# Antibody side chains at the surface of the SD3-1 lectin domain

The target is a domain of SD3-1, a G-type lectin S-receptor-like serine/threonine-protein kinase from Arabidopsis thaliana. The site, approached here by an antibody Fv, consists of a proline-containing loop, neighboring strands and a short helix.

Target sequence: EIQLGSKLVVGENTLWVSNNGDFALGFFNPPGLLNRFSIGIWFNSNSIPYDQRKVVWVAGAGVVVSDNSSYFELTRNGELVLFDSLLGVPVWNSKTNRFSVSSALLRDDGNLVLLKDREEIVWQSFG

Starting Fv: VH: QVQLQESGPGLVKPSQTLSLTCSFSGFSFSTSGYYVGWIRQPSGKGLEWLAHIYYSGITNYNPSLKSRLTISKDTSKNQVSLKITSVTAADTAVYFCARIRYDWFGAYTAMDVWGQGTLVTVSS VL: DIQMTQSTSSLSASVGDRVTITCRASQSISNYLSWYQQKPGKAVKLLIYDASNLETGVPSRFSGSGSGTDYTLTISSLQQEDFATYFCQQYLNLPLTFGQGTKLEIK

Co-folded model of the target and the binder:
Amino acid sequence: EIQLGSKLVVGENTLWVSNNGDFALGFFNPPGLLNRFSIGIWFNSNSIPYDQRKVVWVAGAGVVVSDNSSYFELTRNGELVLFDSLLGVPVWNSKTNRFSVSSALLRDDGNLVLLKDREEIVWQSFG
Amino acid sequence: QVQLQESGPGLVKPSQTLSLTCSFSGFSFSTSGYYVGWIRQPSGKGLEWLAHIYYSGITNYNPSLKSRLTISKDTSKNQVSLKITSVTAADTAVYFCARIRYDWFGAYTAMDVWGQGTLVTVSS
Amino acid sequence: DIQMTQSTSSLSASVGDRVTITCRASQSISNYLSWYQQKPGKAVKLLIYDASNLETGVPSRFSGSGSGTDYTLTISSLQQEDFATYFCQQYLNLPLTFGQGTKLEIK
């Protein structure tokens, strides 16, 4: 379960992973876009090279950041924010600051969900 | 162990189409995460990137030359080709092919292996 | 387009010297910069990637540094085989662009 204030940074190559390990959420460099990074969810299999793994969701329909200190954060006010550190601006957010989000979860079906009271889904990536 | 080799016509007349082939060994273009690209260098001058292609077929072109360039691949032969239409004396240069690293997480994007280059002269 | 400038086109030095070669970008490139060595009749060789990372097989006398718009390649103790032309290249944005080159010559 992903707590408020958690973040992923391009240059740190860290991932949010579902409980059974089947799905990962992280930054990736879309093929054909040199040194551009999107946040995506993909099937997490050690037997498949990364560039052949299926990406099932991309934040903001494929918006990108360009700097290795850019980040994706579940903010303390309950928003998912994709921030470009070179430009100094957010490029996408989930617009959930009024939904009373308590945490996030990457589910074993690959759906990223934002939860109220650790139970009620108030936002989801597949919606 | 990784090697790239350019081949081309040596001499091309103005207004004709220049065709170049990059043949490579020591890695597989059909499944690997690399681009292969073309760079040229007129005599005594700097390097100019022309185009590159990913094994999936995704391409990028230098916009200053895009209308005259076509890059293509033959993954079964480990070859990448470049065509430049309507050539002039300004296209006289040494042409290099190079491998460009791709990484899912975006590290190591550099032209890590180059061919020795092939001279193409445009002259009547 | 991002312009890459190597203000020194030719530099004379002796074996054993410490040599620096500079490269300036027209905008910040976030360390997306590589250095190459070119000798006549030979394939171009990658030396440094991501501004400061030494490519495998390159002698440790080569190093890269810098940030933002200003980058340097340093050879700590020049060897006979290091006389060549050195280019920087940015890969933050397309089109990919190179510096004009700095030719390192025997003094």
């Amino acid at each position: 379960e992903i707590q408020l204030g958690s973040k992923l940074v391009v240059g740190e190559n860290t991932l949010w992973v579902s409980n059974n390990g089947d799905f990962a959420l992280g930054f990736f460099n879309p093929p054909g876009l040199l040194n551009r990074f999107s946040i995506g969810i993909w099937f997490n299999s050690n037997s498949i090279p990364y560039d052949q793994r299926k990406v099932v969701w991309v934040a903001g329909a494929g918006v990108v950041v360009s700097d290795n200190s850019s980040y994706f954060e579940l903010t303390r006010n309950g928003e998912l924010v994709l921030f470009d550190s070179l430009l100094g601006v957010p490029v996408w957010n989930s617009k959930t600051n009024r939904f009373s989000v308590s945490s996030a979860l990457l589910r074993d079906d690959g759906n990223l969900v934002l939860l109220k009271d650790r139970e009620e889904i108030v936002w989801q990536s597949f919606g | 162990q990784v090697q790239l080799q350019e081949s081309g016509p040596g001499l091309v007349k103005p207004s004709q189409t220049l065709s170049l082939t990059c043949s490579f060994s020591g890695f597989s273009f059909s499944t690997s995460g690399y681009y292969v690209g073309w760079i040229r260098q007129p005599s005594g001058k700097g390097l100019e990137w022309l185009a590159h292609i990913y094994y999936s077929g995704i391409t990028n072109y230098n916009p200053s030359l895009k209308s005259r360039l076509t890059i293509s691949k033959d993954t079964s032969k480990n070859q990448v080709s470049l065509k430049i239409t309507s050539v002039t004396a300004a296209d006289t240069a040494v042409y290099f092919c190079a491998r460009i690293r791709y990484d899912w997480f975006g590290a190591y994007t550099a032209m890590d292996v180059w061919g020795q280059g092939t001279l193409v002269t445009v002259s009547s | 387009d991002i312009q890459m400038t190597q203000s020194t086109s030719s530099l004379s030095a002796s074996v054993g010297d410490r040599v620096t070669i500079t490269c300036r970008a027209s905008q910040s490139i976030s360390n997306y910069l590589s250095w190459y060595q070119q000798k006549p009749g030979k394939a171009v060789k990658l030396l440094i990637y991501d501004a400061s990372n030494l490519e495998t097989g390159v002698p440790s006398r080569f190093s890269g540094s810098g940030s933002g718009t200003d980058y340097t390649l340093t050879i700590s103790s020049l060897q006979q085989e290091d006389f060549a032309t050195y280019f920087c290249q940015q890969y933050l944005n397309l089109p990919l662009t190179f510096g004009q080159g700095t030719k390192l010559e025997i003094k």

All structures and binding effects described here are computed, not measured. Numbering runs sequentially along each chain, without an antibody numbering scheme. Each trial modifies the best design so far, called the reference, and is compared with it.

## Polar contacts around the target loop

The first trial is light-chain Asn93Ser in CDR-L3, where the asparagine hydrogen-bonds to target Arg36. Evaluated computationally, the substitution hurts binding badly. The variant cannot be placed reliably on the target. Serine may be too short to reproduce the asparagine's interactions, whether with the target or within its own loop.

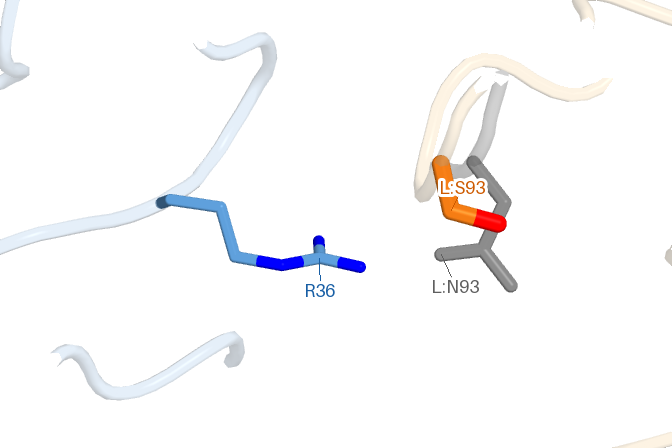
Light-chain Asn93Ser beside target Arg36, with the old side chain gray, the new one orange and target residues blue. Each close-up shows one of several predicted models, with close polar atoms joined by dashes; the text goes by what most predictions agree on, which may be fewer bonds.

Heavy-chain Tyr54Pro replaces a CDR-H2 tyrosine that rests against target Pro31 and hydrogen-bonds to target Asp51. It is a large loss for predicted binding, and no dependable pose emerges. Proline has neither the aromatic ring nor the hydroxyl, and it may also distort the backbone.

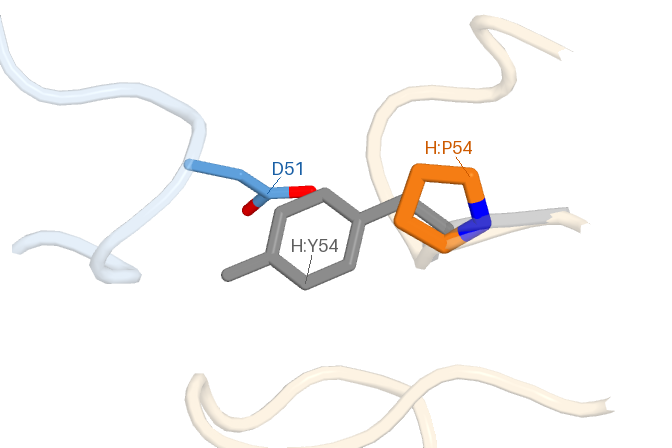
Heavy-chain Tyr54Pro near target Asp51, with the old binder laid onto the new pose.

Heavy-chain Tyr102Ser alters a CDR-H3 residue that lies against target Asn29 and Pro31 and hydrogen-bonds to the Asn29 backbone. With serine, the Fv is expected to bind far less avidly. Its placement becomes uncertain, probably because serine cannot carry its hydroxyl as far or replace the ring's packing.

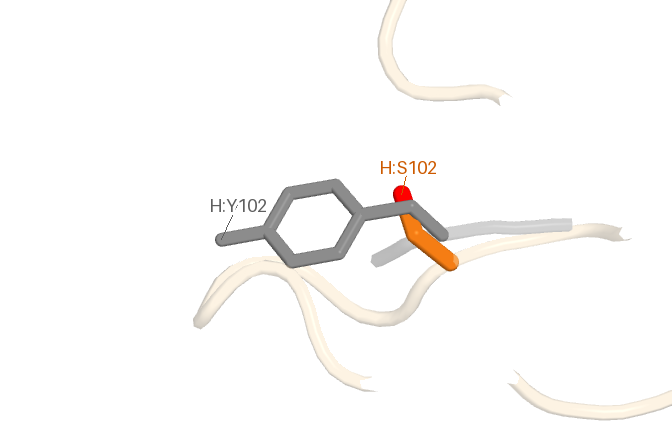
Heavy-chain Tyr102Ser, with the old binder superimposed on the new pose.

## Where CDR-H3 and CDR-L3 meet the target

Heavy-chain Gly106Arg adds a long, charged side chain where glycine only grazes target Asn29, Asn35 and Phe37. Placed in the reference, it shifts predicted binding favorably and is carried forward.

The arginine merely brushes target Asn29 and Phe37. Hydrogen bonds also disappear from heavy-chain Asp103 to target Asn29, light-chain Ser30 to target Asp67, and light-chain Tyr91 to target Asn35. These contacts do not explain the gain.

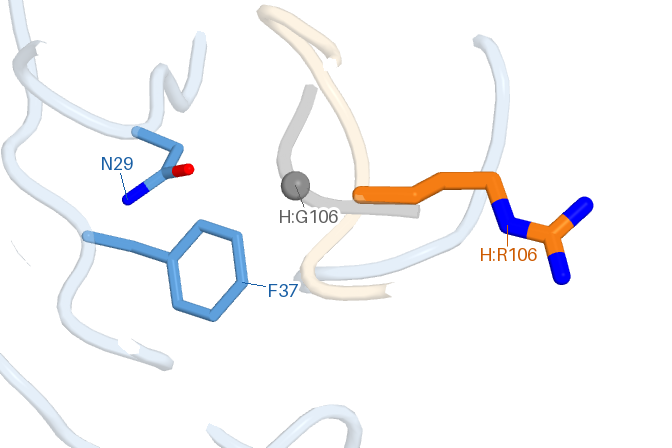
Heavy-chain Gly106Arg with target Asn29 and Phe37.

Light-chain Asn93Lys revisits the asparagine, which now only skims target Leu34 and Arg36. With lysine in place, the Fv is predicted to bind much worse, with no trustworthy pose. Since both a shorter and a longer residue fare poorly, and direct contact is now faint, the asparagine may matter mainly for the shape of CDR-L3.

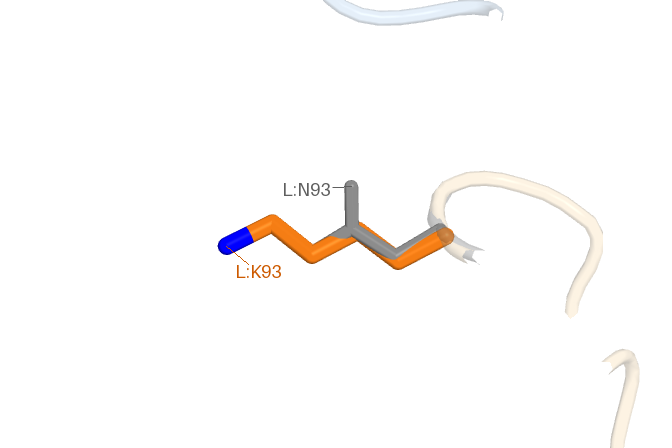
Light-chain Asn93Lys, with the old binder overlaid on the new pose.

Heavy-chain Trp104Ile exchanges a tryptophan nestled among target Phe28, Trp42, Tyr50, Asp51 and Val55, its backbone hydrogen-bonded to that of target Asn29. As far as modelled binding goes, the substitution is severely detrimental, leaving the complex poorly defined. Hydrophobicity alone seems insufficient, as a compact, branched side chain cannot cover the surface that a flat indole does.

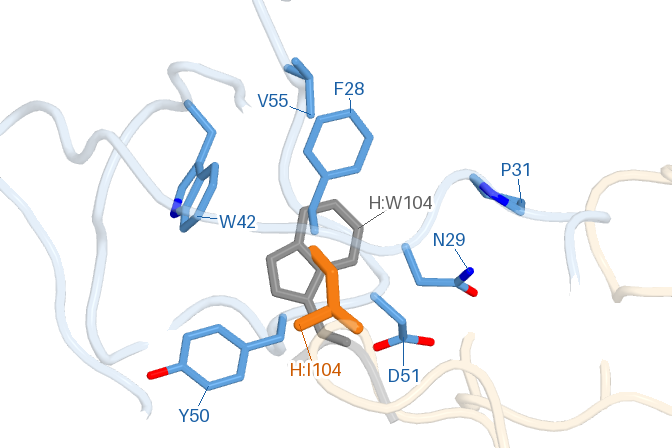
Heavy-chain Trp104Ile among target Phe28, Trp42, Tyr50, Asp51 and Val55.

Light-chain Leu92Asn puts an amide where leucine leans on target Asn35. In the computed evaluation it helps binding, and the variant becomes the reference.

The asparagine keeps that packing and adds a hydrogen bond to target Asn35. Light-chain Tyr32 also gains contact with target Asp67, while heavy-chain Ala107 loses its packing against target Asn35. Giving the target's amide a polar partner of about leucine's size is the likely benefit.

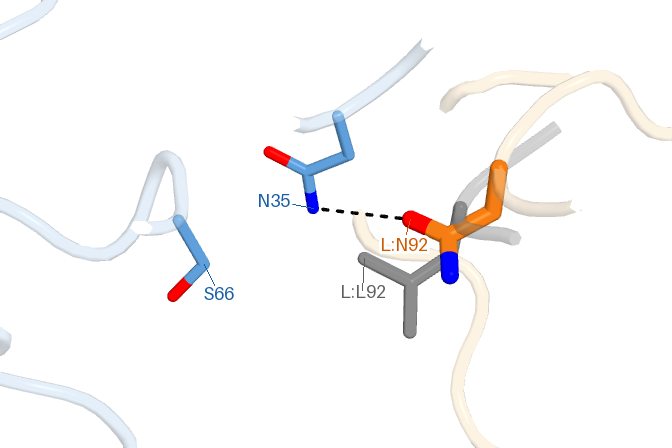
Light-chain Leu92Asn with target Asn35 and Ser66.

Heavy-chain Phe105Gln removes a ring that sits against target Asn13, Trp42 and Tyr50. This is a major loss for computed binding. No reliable pose remains to inspect, but flexible, polar glutamine is presumably a poor match for two aromatic neighbors.

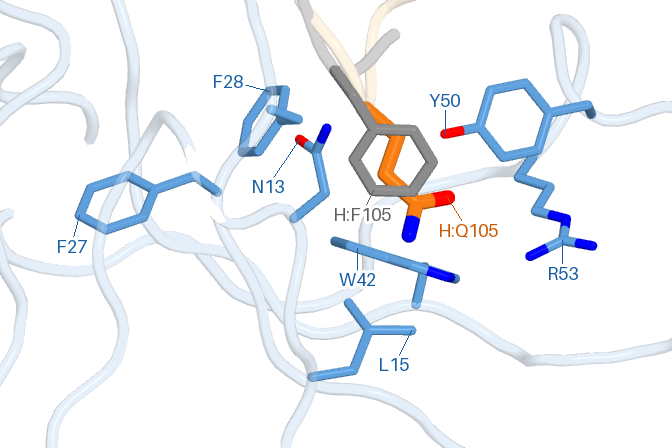
Heavy-chain Phe105Gln with nearby target residues, including Asn13, Leu15, Trp42 and Tyr50.

Heavy-chain Asp103Ser changes a residue now in marginal contact with target Asn29. The prediction is that the Fv may well bind less avidly, so aspartate stays. Serine touches target Asn29 just as lightly, and heavy-chain Ser32 gains packing against target Asp51, so the contacts offer no clear cause.

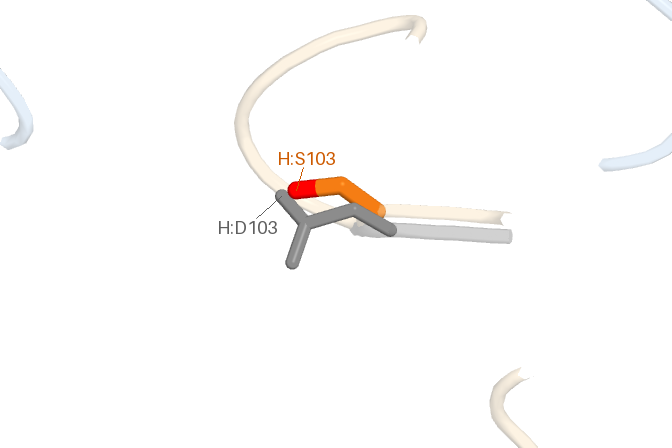
Heavy-chain Asp103Ser in CDR-H3.

## Around target Leu34 and the helix edge

Light-chain Leu94Phe enlarges a side chain that contacts target Leu34. Placed in the reference, it leaves predicted binding about where it was and is not kept.

Phenylalanine meets the same target leucine. Elsewhere, heavy-chain Arg106 forms a salt bridge with target Asp67, and heavy-chain Ser32 and Asn60 gain packing, but heavy-chain Tyr55 loses a hydrogen bond to target Gln52. Extra hydrophobic bulk apparently brings little net benefit.

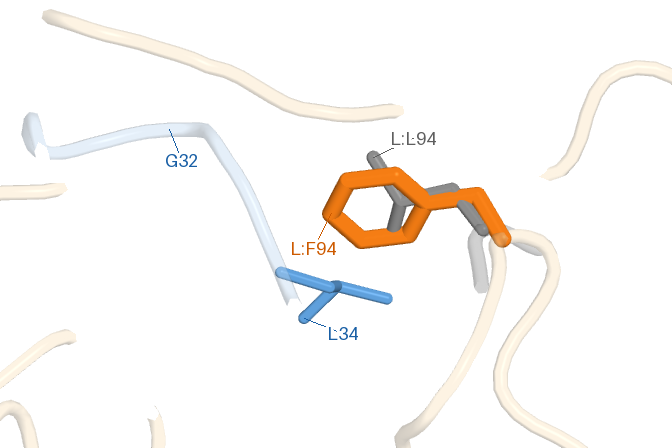
Light-chain Leu94Phe with target Gly32 and Leu34.

Light-chain Leu94Tyr starts from that same leucine against target Leu34. With tyrosine in place, the Fv plausibly binds better, according to the prediction, and this substitution is kept.

The ring still covers target Leu34, and the residue now hydrogen-bonds to the backbone of target Gly32. Phenylalanine differs only in lacking the hydroxyl, which makes that bond the likely source of the gain.

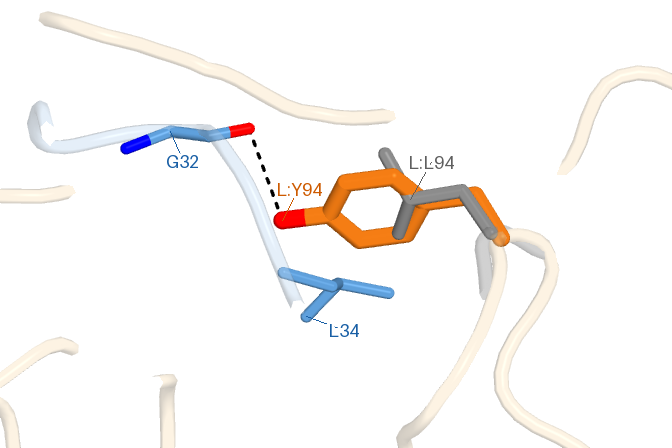
Light-chain Leu94Tyr with target Gly32 and Leu34.

Heavy-chain Thr31Leu changes a CDR-H1 residue that just reaches target Gln52 in the helix. For predicted binding it is slightly detrimental, and threonine stays.

Leucine only brushes target Pro49 and Gln52. Meanwhile heavy-chain Tyr102 loses packing with target Asp51, as do heavy-chain Ala107 and light-chain Leu96 with target Leu34. The larger residue may nudge the Fv without burying much surface in return.

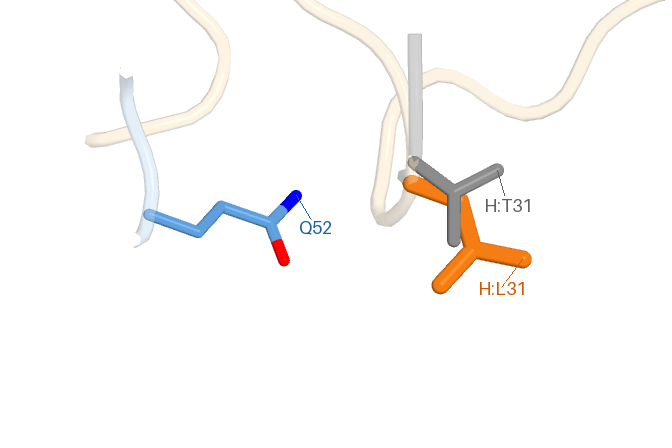
Heavy-chain Thr31Leu beside target Gln52.

Light-chain Asn92Leu restores the starting residue where asparagine hydrogen-bonds to target Asn35. Evaluated in this background, it hurts computed binding, so asparagine is retained.

Leucine offers target Asn35 only packing. Light-chain Tyr94 also trades its hydrogen bond to target Gly32 for packing against target Gly32 and Leu33, and some contact with target Leu34 is lost. Both directions of the swap thus suggest that a polar partner suits target Asn35.

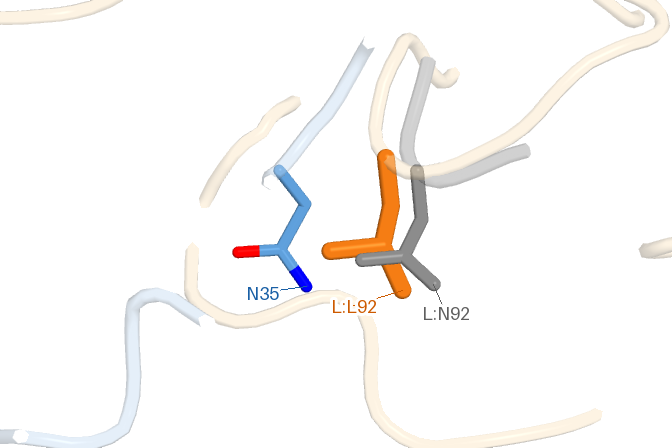
Light-chain Asn92Leu beside target Asn35.

Heavy-chain Ala107Gly removes the methyl group from a residue lying against target Leu34 and Phe37. It is a gain for predicted binding and is adopted.

Glycine makes only glancing contact with target Asn29. Light-chain Tyr94 gains packing against target Gly32, while light-chain Leu96 loses it against target Leu34. Extra room or backbone freedom may let the loops settle better, though the contacts do not establish this.

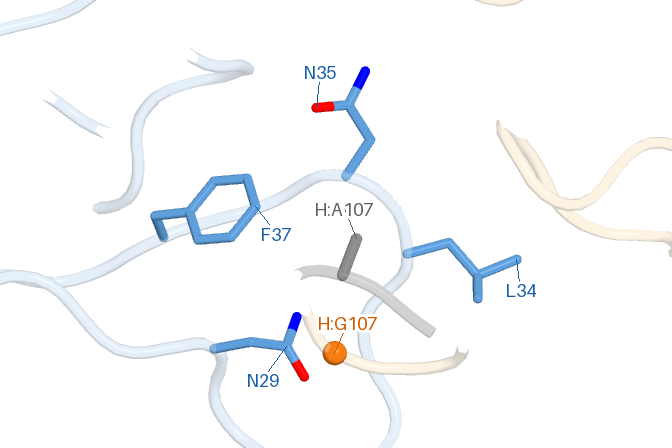
Heavy-chain Ala107Gly with target Asn29, Leu34, Asn35 and Phe37.

## The interface as a whole

The best design combines heavy-chain Gly106Arg/Ala107Gly with light-chain Leu92Asn/Leu94Tyr. It is predicted to bind far better than the starting Fv, and its interface is modelled with confidence.

Final Fv: VH: QVQLQESGPGLVKPSQTLSLTCSFSGFSFSTSGYYVGWIRQPSGKGLEWLAHIYYSGITNYNPSLKSRLTISKDTSKNQVSLKITSVTAADTAVYFCARIRYDWFRGYTAMDVWGQGTLVTVSS VL: DIQMTQSTSSLSASVGDRVTITCRASQSISNYLSWYQQKPGKAVKLLIYDASNLETGVPSRFSGSGSGTDYTLTISSLQQEDFATYFCQQYNNYPLTFGQGTKLEIK

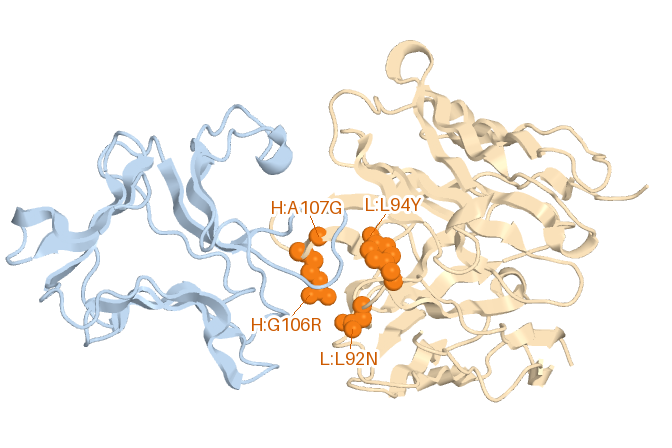
The final complex, with the target pale blue, the Fv pale orange and side chains that differ from the start as orange spheres.

The predictions favor an aromatic core on the heavy chain. Trp104 and Phe105 cover the patch around target Trp42 and Tyr50. Heavy-chain Tyr54 and Tyr102 both rest on target Pro31 while hydrogen-bonding to target Asp51 and the Asn29 backbone, respectively.

On the light chain, they favor hydrogen-bonding side chains: asparagine at 92 for target Asn35, and tyrosine at 94 to cover target Leu34 while reaching the Gly32 backbone. Light-chain Asn93 and heavy-chain Asp103, Arg106 and Gly107 are also preferred despite little direct contact, possibly through loop conformation.

The predictions argue against trading the core aromatics for smaller, nonaromatic residues, putting serine or lysine at light-chain 93, or offering leucine to the target amides Asn35 and Gln52.